The target was a fibronectin type-III domain-containing protein from Flavobacteriaceae.

Target sequence: MKRWILCLSLLCFSCDDITEVEDISEETLVVLAPVNDAVVITNNLTFTWEGVEAAETYHLQIATPNFASAVQIVKDTTLNTTSFATTLNNNSYQWRVRAEKSGYHTTYTTQNFRVEE

Starting nanobody (numbered sequentially, like the target): QVQLVESGGGLVQAGGSLRLSCAASGAIDSIKFMTWFRQAPGKEREFVAAVRLSSGSTTYLPSVKGRFTISRDNAKNTVYLQMSSLKPEDTAVYYCGGEGVYFSTSKPYADYWGQGTQVTVSS

This is the structural model for those sequences.
Amino acid sequence: MKRWILCLSLLCFSCDDITEVEDISEETLVVLAPVNDAVVITNNLTFTWEGVEAAETYHLQIATPNFASAVQIVKDTTLNTTSFATTLNNNSYQWRVRAEKSGYHTTYTTQNFRVEE
Amino acid sequence: QVQLVESGGGLVQAGGSLRLSCAASGAIDSIKFMTWFRQAPGKEREFVAAVRLSSGSTTYLPSVKGRFTISRDNAKNTVYLQMSSLKPEDTAVYYCGGEGVYFSTSKPYADYWGQGTQVTVSS
């Protein structure tokens, strides 16, 4: 039984810097428009973001009123462009987008907005 | 091109009132909202109030709701910020913004900015 070790401190805990997610998943996707907490006067919206260099696709979702308490996921789409246009009814929403490549992805970048046509 | 000119700033004692004005000129048909922001020394510029020019619909920063009133006079292309029950923490440069498509309550966004007017609330 030797273990008393204790594991020397670092080791037992250090089980973990291992599967660190430092590939594309550590990139941050930057959204351009609409910015957070926007109040938009048109039902025709274009969502835009900066491309992530290594990305193959982007996954975009729109929820009402938000993802945590979603009544509906209004859009759920995969794109190979950095913009998406759609028509939305007057309501409160969240939109989020992430970059994807070969099973890896960034975290979602999420914004609140409201449509008041 | 739209120009926004603020006026009405000054020094006032706590509990007092001030009315700010923002006059818009130029291609004013390109803006659908007018907004007020403020920036205290060492802080980021923050949203205060917005009015939709077509409907008069208003939105306020929660900490000023009930004390500040935004209003519009479309005949003069002017919006006002009536500030009441002023507190020392309301001390800031107040900026007028103009927006064509949307405004934000959490980001310092506007398509056009005024030059700012200083409001100082002494205790």

All structures and binding effects described here were computed, and none was measured.

## Design 1: R52F/V101F

In the binder, Arg52 of CDR2 lay against target Ile41 and hydrogen-bonded to the backbone of target Glu116, while Val101 of CDR3 made a backbone hydrogen bond with Ile41. R52F/V101F seemed to hurt predicted binding severely and was discarded. No reliable complex emerged. Two rings may have crowded Ile41, but their effects could not be separated.

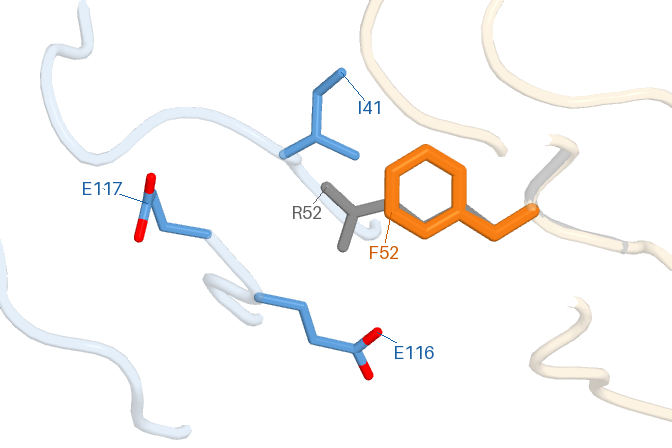
R52F overlaid on the earlier pose, with the old side chain gray, the new one orange, and target Ile41, Glu116 and Glu117 blue. These views use one predicted model apiece and draw its polar contacts as dashes; the text counts only contacts that most of the models share.

## Design 2: F103I/K107I

In CDR3, Phe103 met target Val39 through both its ring and a backbone hydrogen bond, and Lys107 rested on target Val35. F103I/K107I left the nanobody a much weaker predicted binder and was dropped. Its placement became uncertain. Both replacements were hydrophobic, so matching the two valines in polarity was apparently not enough.

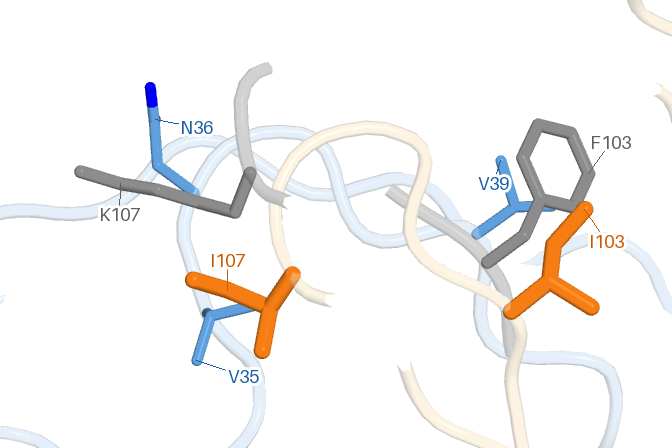
F103I/K107I near target Val35, Asn36 and Val39.

## Design 3: F33M/Y102R

Binder Phe33, in CDR1, touched target Ile41, and Tyr102, in CDR3, covered target Pro34, Val35, Ala38 and Val40. According to the prediction, F33M/Y102R made the binder far worse at holding the target, and it was rejected. No dependable pose was found. A charge would plausibly suit that nonpolar patch poorly, although losing the Phe33 ring may also have mattered.

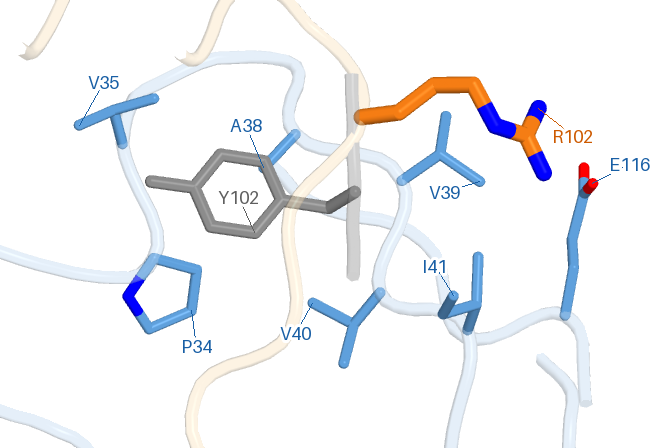
Y102R with target Pro34, Val35, Ala38, Val39, Val40, Ile41 and Glu116.

## Design 4: K32R/F103W

Lys32 of CDR1 leaned on target Ile41, and binder Phe103 on target Val39. K32R/F103W appeared very harmful to modelled binding and was not kept. The binding position was unresolved. Each mutation preserved chemical class while adding bulk, and either could have disturbed the fit.

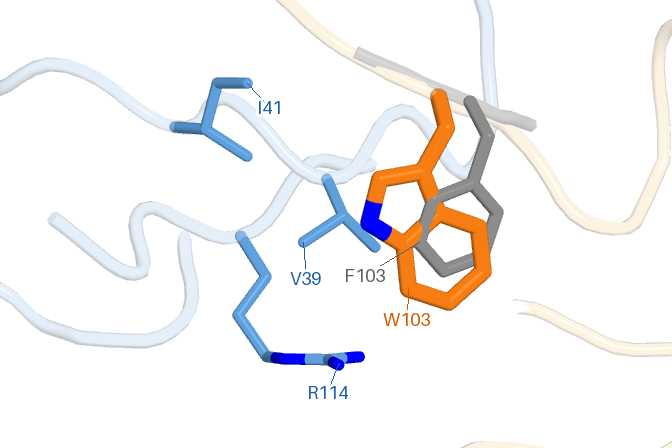
F103W near target Val39, Ile41 and Arg114.

## Design 5: T105A

Thr105 of CDR3 formed a backbone hydrogen bond with target Asp37. T105A yielded a much weaker predicted binder and was set aside. The complex could not be modelled with confidence. Alanine can make the same backbone bond, so the larger side chain may have helped support the loop.

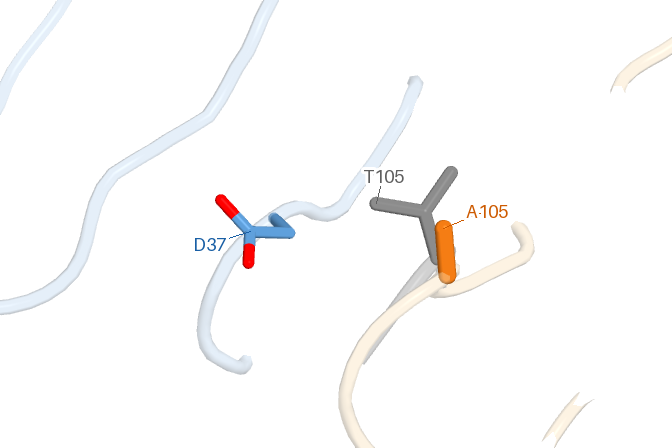
T105A beside target Asp37.

## Design 6: S104N

Ser104 of CDR3 hydrogen-bonded to the backbone of target Asn36. The prediction had S104N holding the target far less well, so the starting sequence remained the best design so far. No trustworthy pose resulted. Asparagine's longer amide may have been unable to reproduce the short reach of the serine hydroxyl.

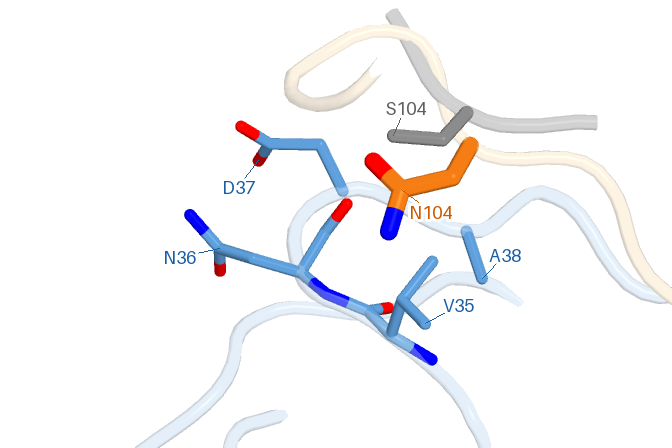
S104N overlaid on the earlier pose, with target Val35, Asn36, Asp37 and Ala38.

## Design 7: Y102F/T105L

Binder Tyr102 sat on target Pro34, Val35, Ala38 and Val40, and binder Thr105 was backbone-bonded to target Asp37. Y102F/T105L seemed to help predicted binding and became the best design so far.

Phe102 retained the tyrosine's contacts and also reached target Ala33. Leu105 kept the backbone bond and gained contact with target Val39, while binder Lys107 now touched target Asn36. Removing a hydroxyl and adding a longer aliphatic side chain probably suited this nonpolar surface, though neither mutation could be credited alone.

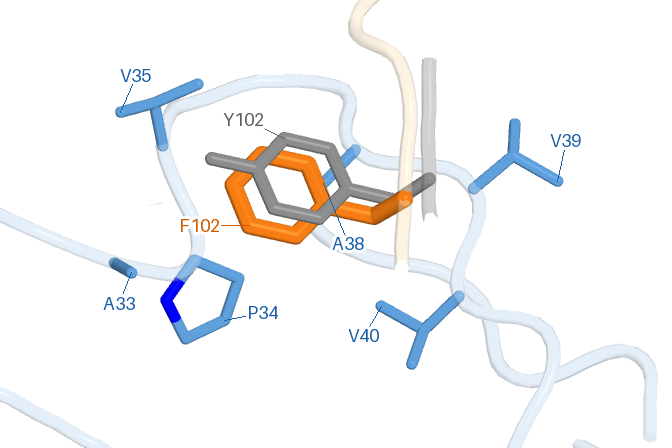
Y102F with target Ala33, Pro34, Val35, Ala38, Val39 and Val40.

## Design 8: Y109V

Tyr109 of CDR3 only grazed target Val35. Y109V left the nanobody a weaker predicted binder than Design 7 and was dropped. Val109 had no persistent contact with the target, and binder Lys107 lost its contact with Asn36. The tyrosine may have braced the loop despite its marginal place in the interface.

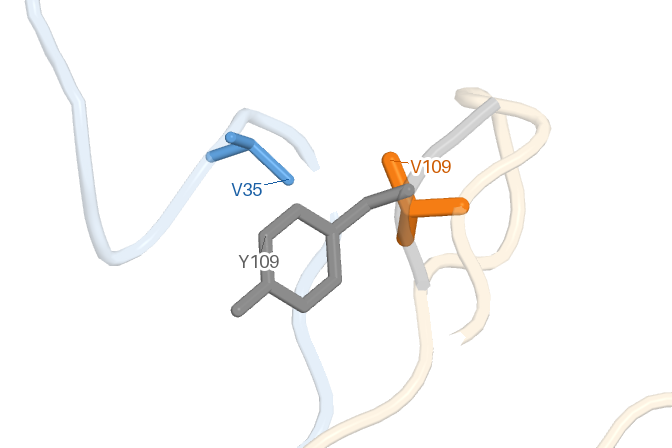
Y109V near target Val35.

## Design 9: V101T/F102L

Binder Val101 was backbone-bonded to target Ile41, and binder Phe102 spanned target Ala33, Pro34, Val35, Ala38 and Val40. According to the prediction, V101T/F102L held the target much less well than Design 7, and it was rejected. No convincing pose remained. Leucine may have covered the patch less fully than a ring, but the added polarity at 101 could also have contributed.

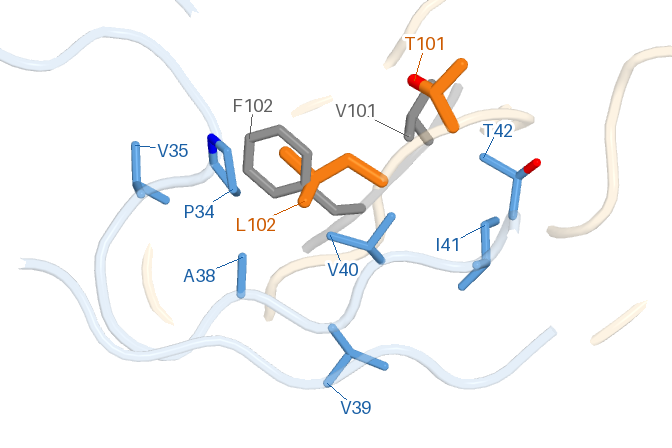
V101T/F102L with target Pro34, Val35, Ala38, Val39, Val40, Ile41 and Thr42.

## Design 10: F103W

Binder Phe103 lay against target Val39 and bonded to its backbone. F103W, this time made alone, appeared to hurt computed binding greatly, and Design 7 stood. Trp103 preserved both interactions, but binder Arg52 lost its nonpolar contact with target Ile41. The larger ring may have displaced neighbouring groups, although the contacts did not fully explain so large an effect.

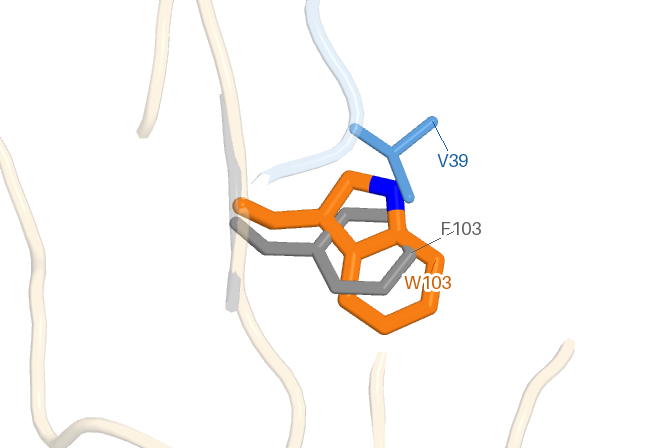
F103W beside target Val39.

## Design 11: R52I

Binder Arg52 touched target Ile41 and hydrogen-bonded to the backbone of target Glu116. R52I produced a stronger predicted binder and replaced Design 7 as the best design so far.

Ile52 gave up that hydrogen bond but rested against both Ile41 and Glu116. Binder Ser57, also in CDR2, gained a hydrogen bond to Glu116, and binder Val101 gained contact with target Thr42. A compact hydrophobic side chain probably complemented Ile41 while leaving room for the serine to take over the polar role.

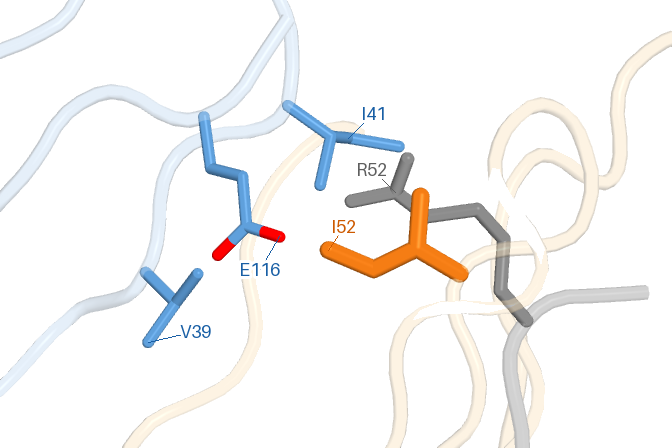
R52I with target Val39, Ile41 and Glu116.

## Design 12: F102M

In Design 11, binder Phe102 contacted target Ala33, Pro34, Ala38 and Val40. F102M was predicted to make the binder far worse at holding the target and was discarded. Met102 kept these contacts except Ala33, and binder Lys107 no longer touched target Asn36. Together with the leucine and arginine variants, this suggested that the patch preferred a broad, rigid ring.

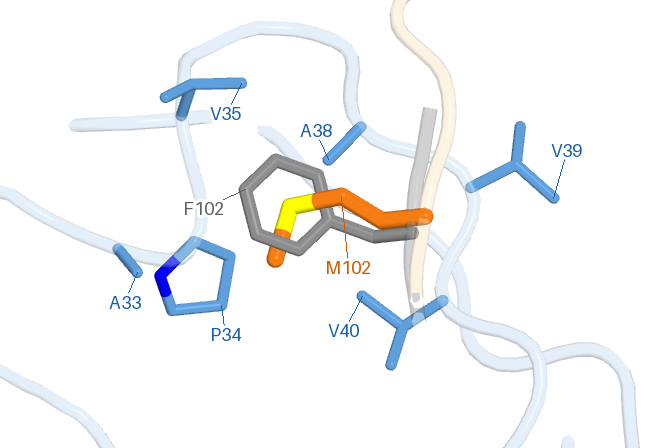
F102M with target Ala33, Pro34, Val35, Ala38, Val39 and Val40.

## Design 13: G100I

Gly100 of CDR3 made only glancing contact with target Ile41. G100I seemed highly damaging to predicted binding relative to Design 11 and was not retained. Ile100 found no lasting contact. Binder Val101 lost its backbone bond to Ile41, and binder Ile52 and Ser57 both lost their interactions with target Glu116. The loop may have needed glycine's small size or backbone freedom to align with the target.

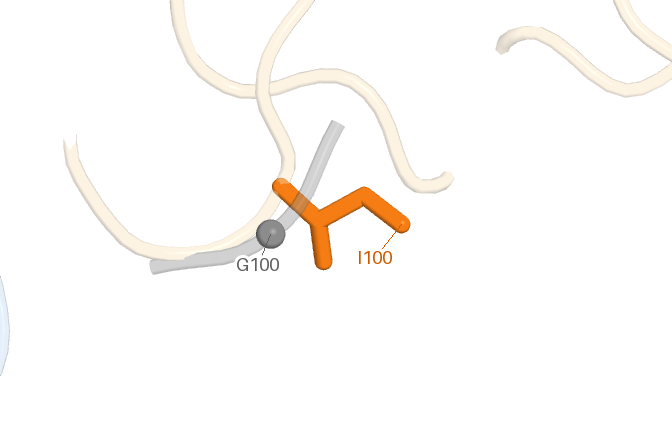
G100I, with no target residue near enough to be drawn.

## Design 14: L105K

Binder Leu105 was backbone-bonded to target Asp37 and lay against target Val39. L105K left the nanobody a far weaker predicted binder than Design 11 and was dropped. No reliable complex was obtained. Although Asp37 offered an opposite charge, the side chain at this position seemed more useful as nonpolar cover for Val39.

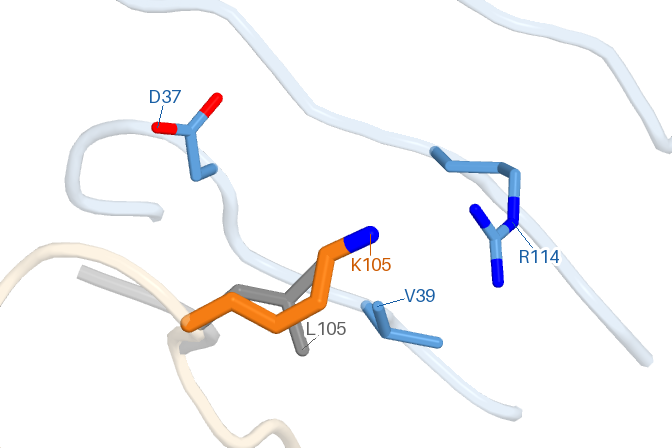
L105K near target Asp37, Val39 and Arg114.

## Design 15: F103R

Binder Phe103 supplied a ring contact and a backbone bond to target Val39. According to the prediction, F103R made the binder much worse at holding the target, so Design 11 was kept. The pose became uncertain. Arginine's charge probably suited the valine poorly, and the earlier isoleucine and tryptophan variants suggested that shape mattered as well.

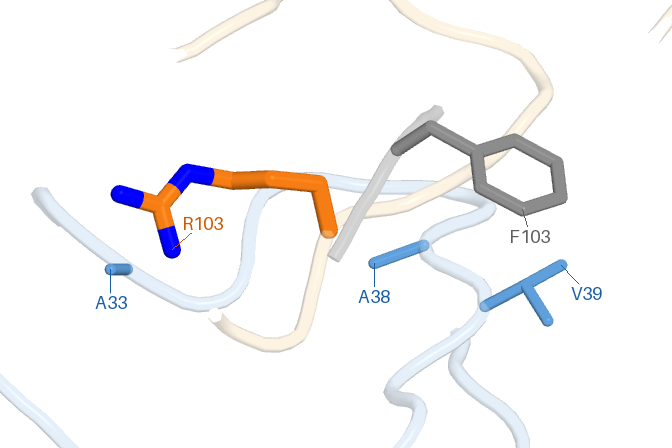
F103R overlaid on the earlier pose, with target Ala33, Ala38 and Val39.

## Design 16: E99G

Glu99 of CDR3 had no persistent contact with the target. E99G appeared to help modelled binding and succeeded Design 11 as the best design so far.

Gly99 made no lasting contact either, and the contacts of binder Val101 with target Thr42 and binder Lys107 with target Asn36 disappeared. The contacts therefore did not explain the gain. Glycine may have eased the loop's conformation, or removing a negative charge may have reduced repulsion from the acidic target.

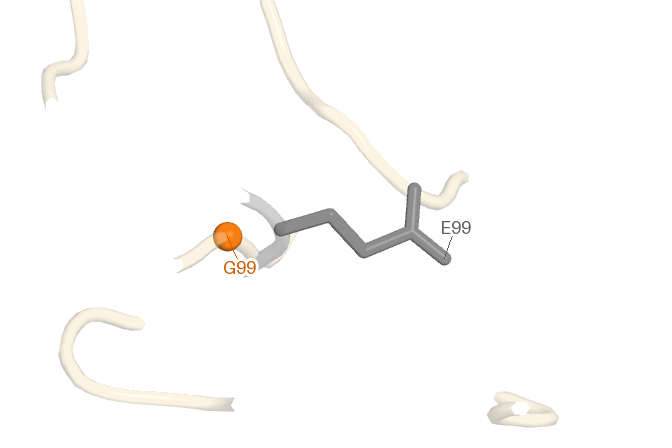
E99G, with no target residue near enough to be drawn.

## Design 17: L105A

Binder Leu105 still covered target Val39 and bonded to the backbone of target Asp37. L105A gave a much weaker predicted binder than Design 16 and was rejected. Ala105 only brushed Asp37, without the backbone bond or the Val39 contact. As with T105A, a side chain larger than a methyl group seemed necessary to keep this stretch seated.

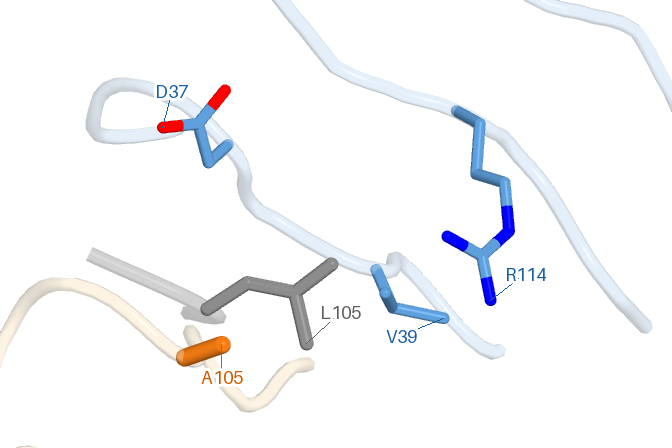
L105A near target Asp37, Val39 and Arg114.

## Final design and target preferences

Design 16, carrying R52I/E99G/Y102F/T105L, was the best overall. Its predicted binding was far better than that of the starting nanobody, and its interface was modelled with confidence.

Final sequence: QVQLVESGGGLVQAGGSLRLSCAASGAIDSIKFMTWFRQAPGKEREFVAAVILSSGSTTYLPSVKGRFTISRDNAKNTVYLQMSSLKPEDTAVYYCGGGGVFFSLSKPYADYWGQGTQVTVSS

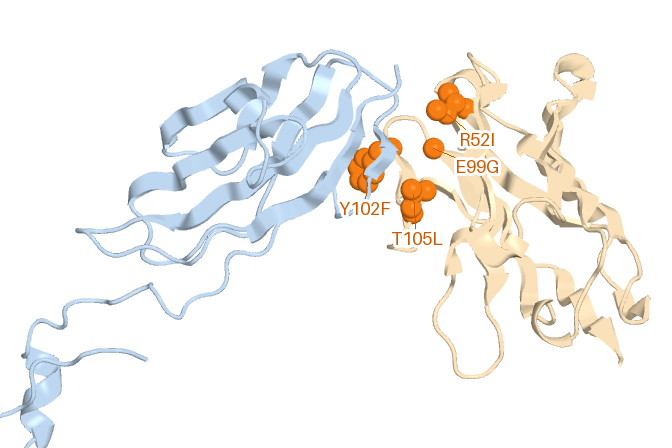
The final complex, with the target pale blue, the binder pale orange and the side chains that differ from the start as orange spheres.

The predictions favored a CDR3 running alongside the target's Ala38–Val40 strand and its flanking loops, with backbone bonds from binder positions 101, 103 and 105 to target Ile41, Val39 and Asp37, respectively. The preferred side chains were phenylalanine at 102 over the nonpolar patch of Ala33, Pro34, Ala38 and Val40, and phenylalanine at 103 with leucine at 105 against Val39.

At target Ile41, the models favored a compact hydrophobic residue at binder position 52, with binder Ser57 bonding to target Glu116. Binder Lys32 and Phe33 also touched Ile41, and Lys107 touched Val35, but these were never varied alone. Small hydroxyl side chains served the polar Asn36–Asp37 stretch, through binder Ser104 and the untested Ser106. Glycines at 99 and 100 and tyrosine at 109 were preferred despite little or no direct contact.

The predictions disfavored non-aromatic residues at binder position 102, tryptophan or arginine at 103, asparagine at 104, alanine or lysine at 105, and bulk at 100.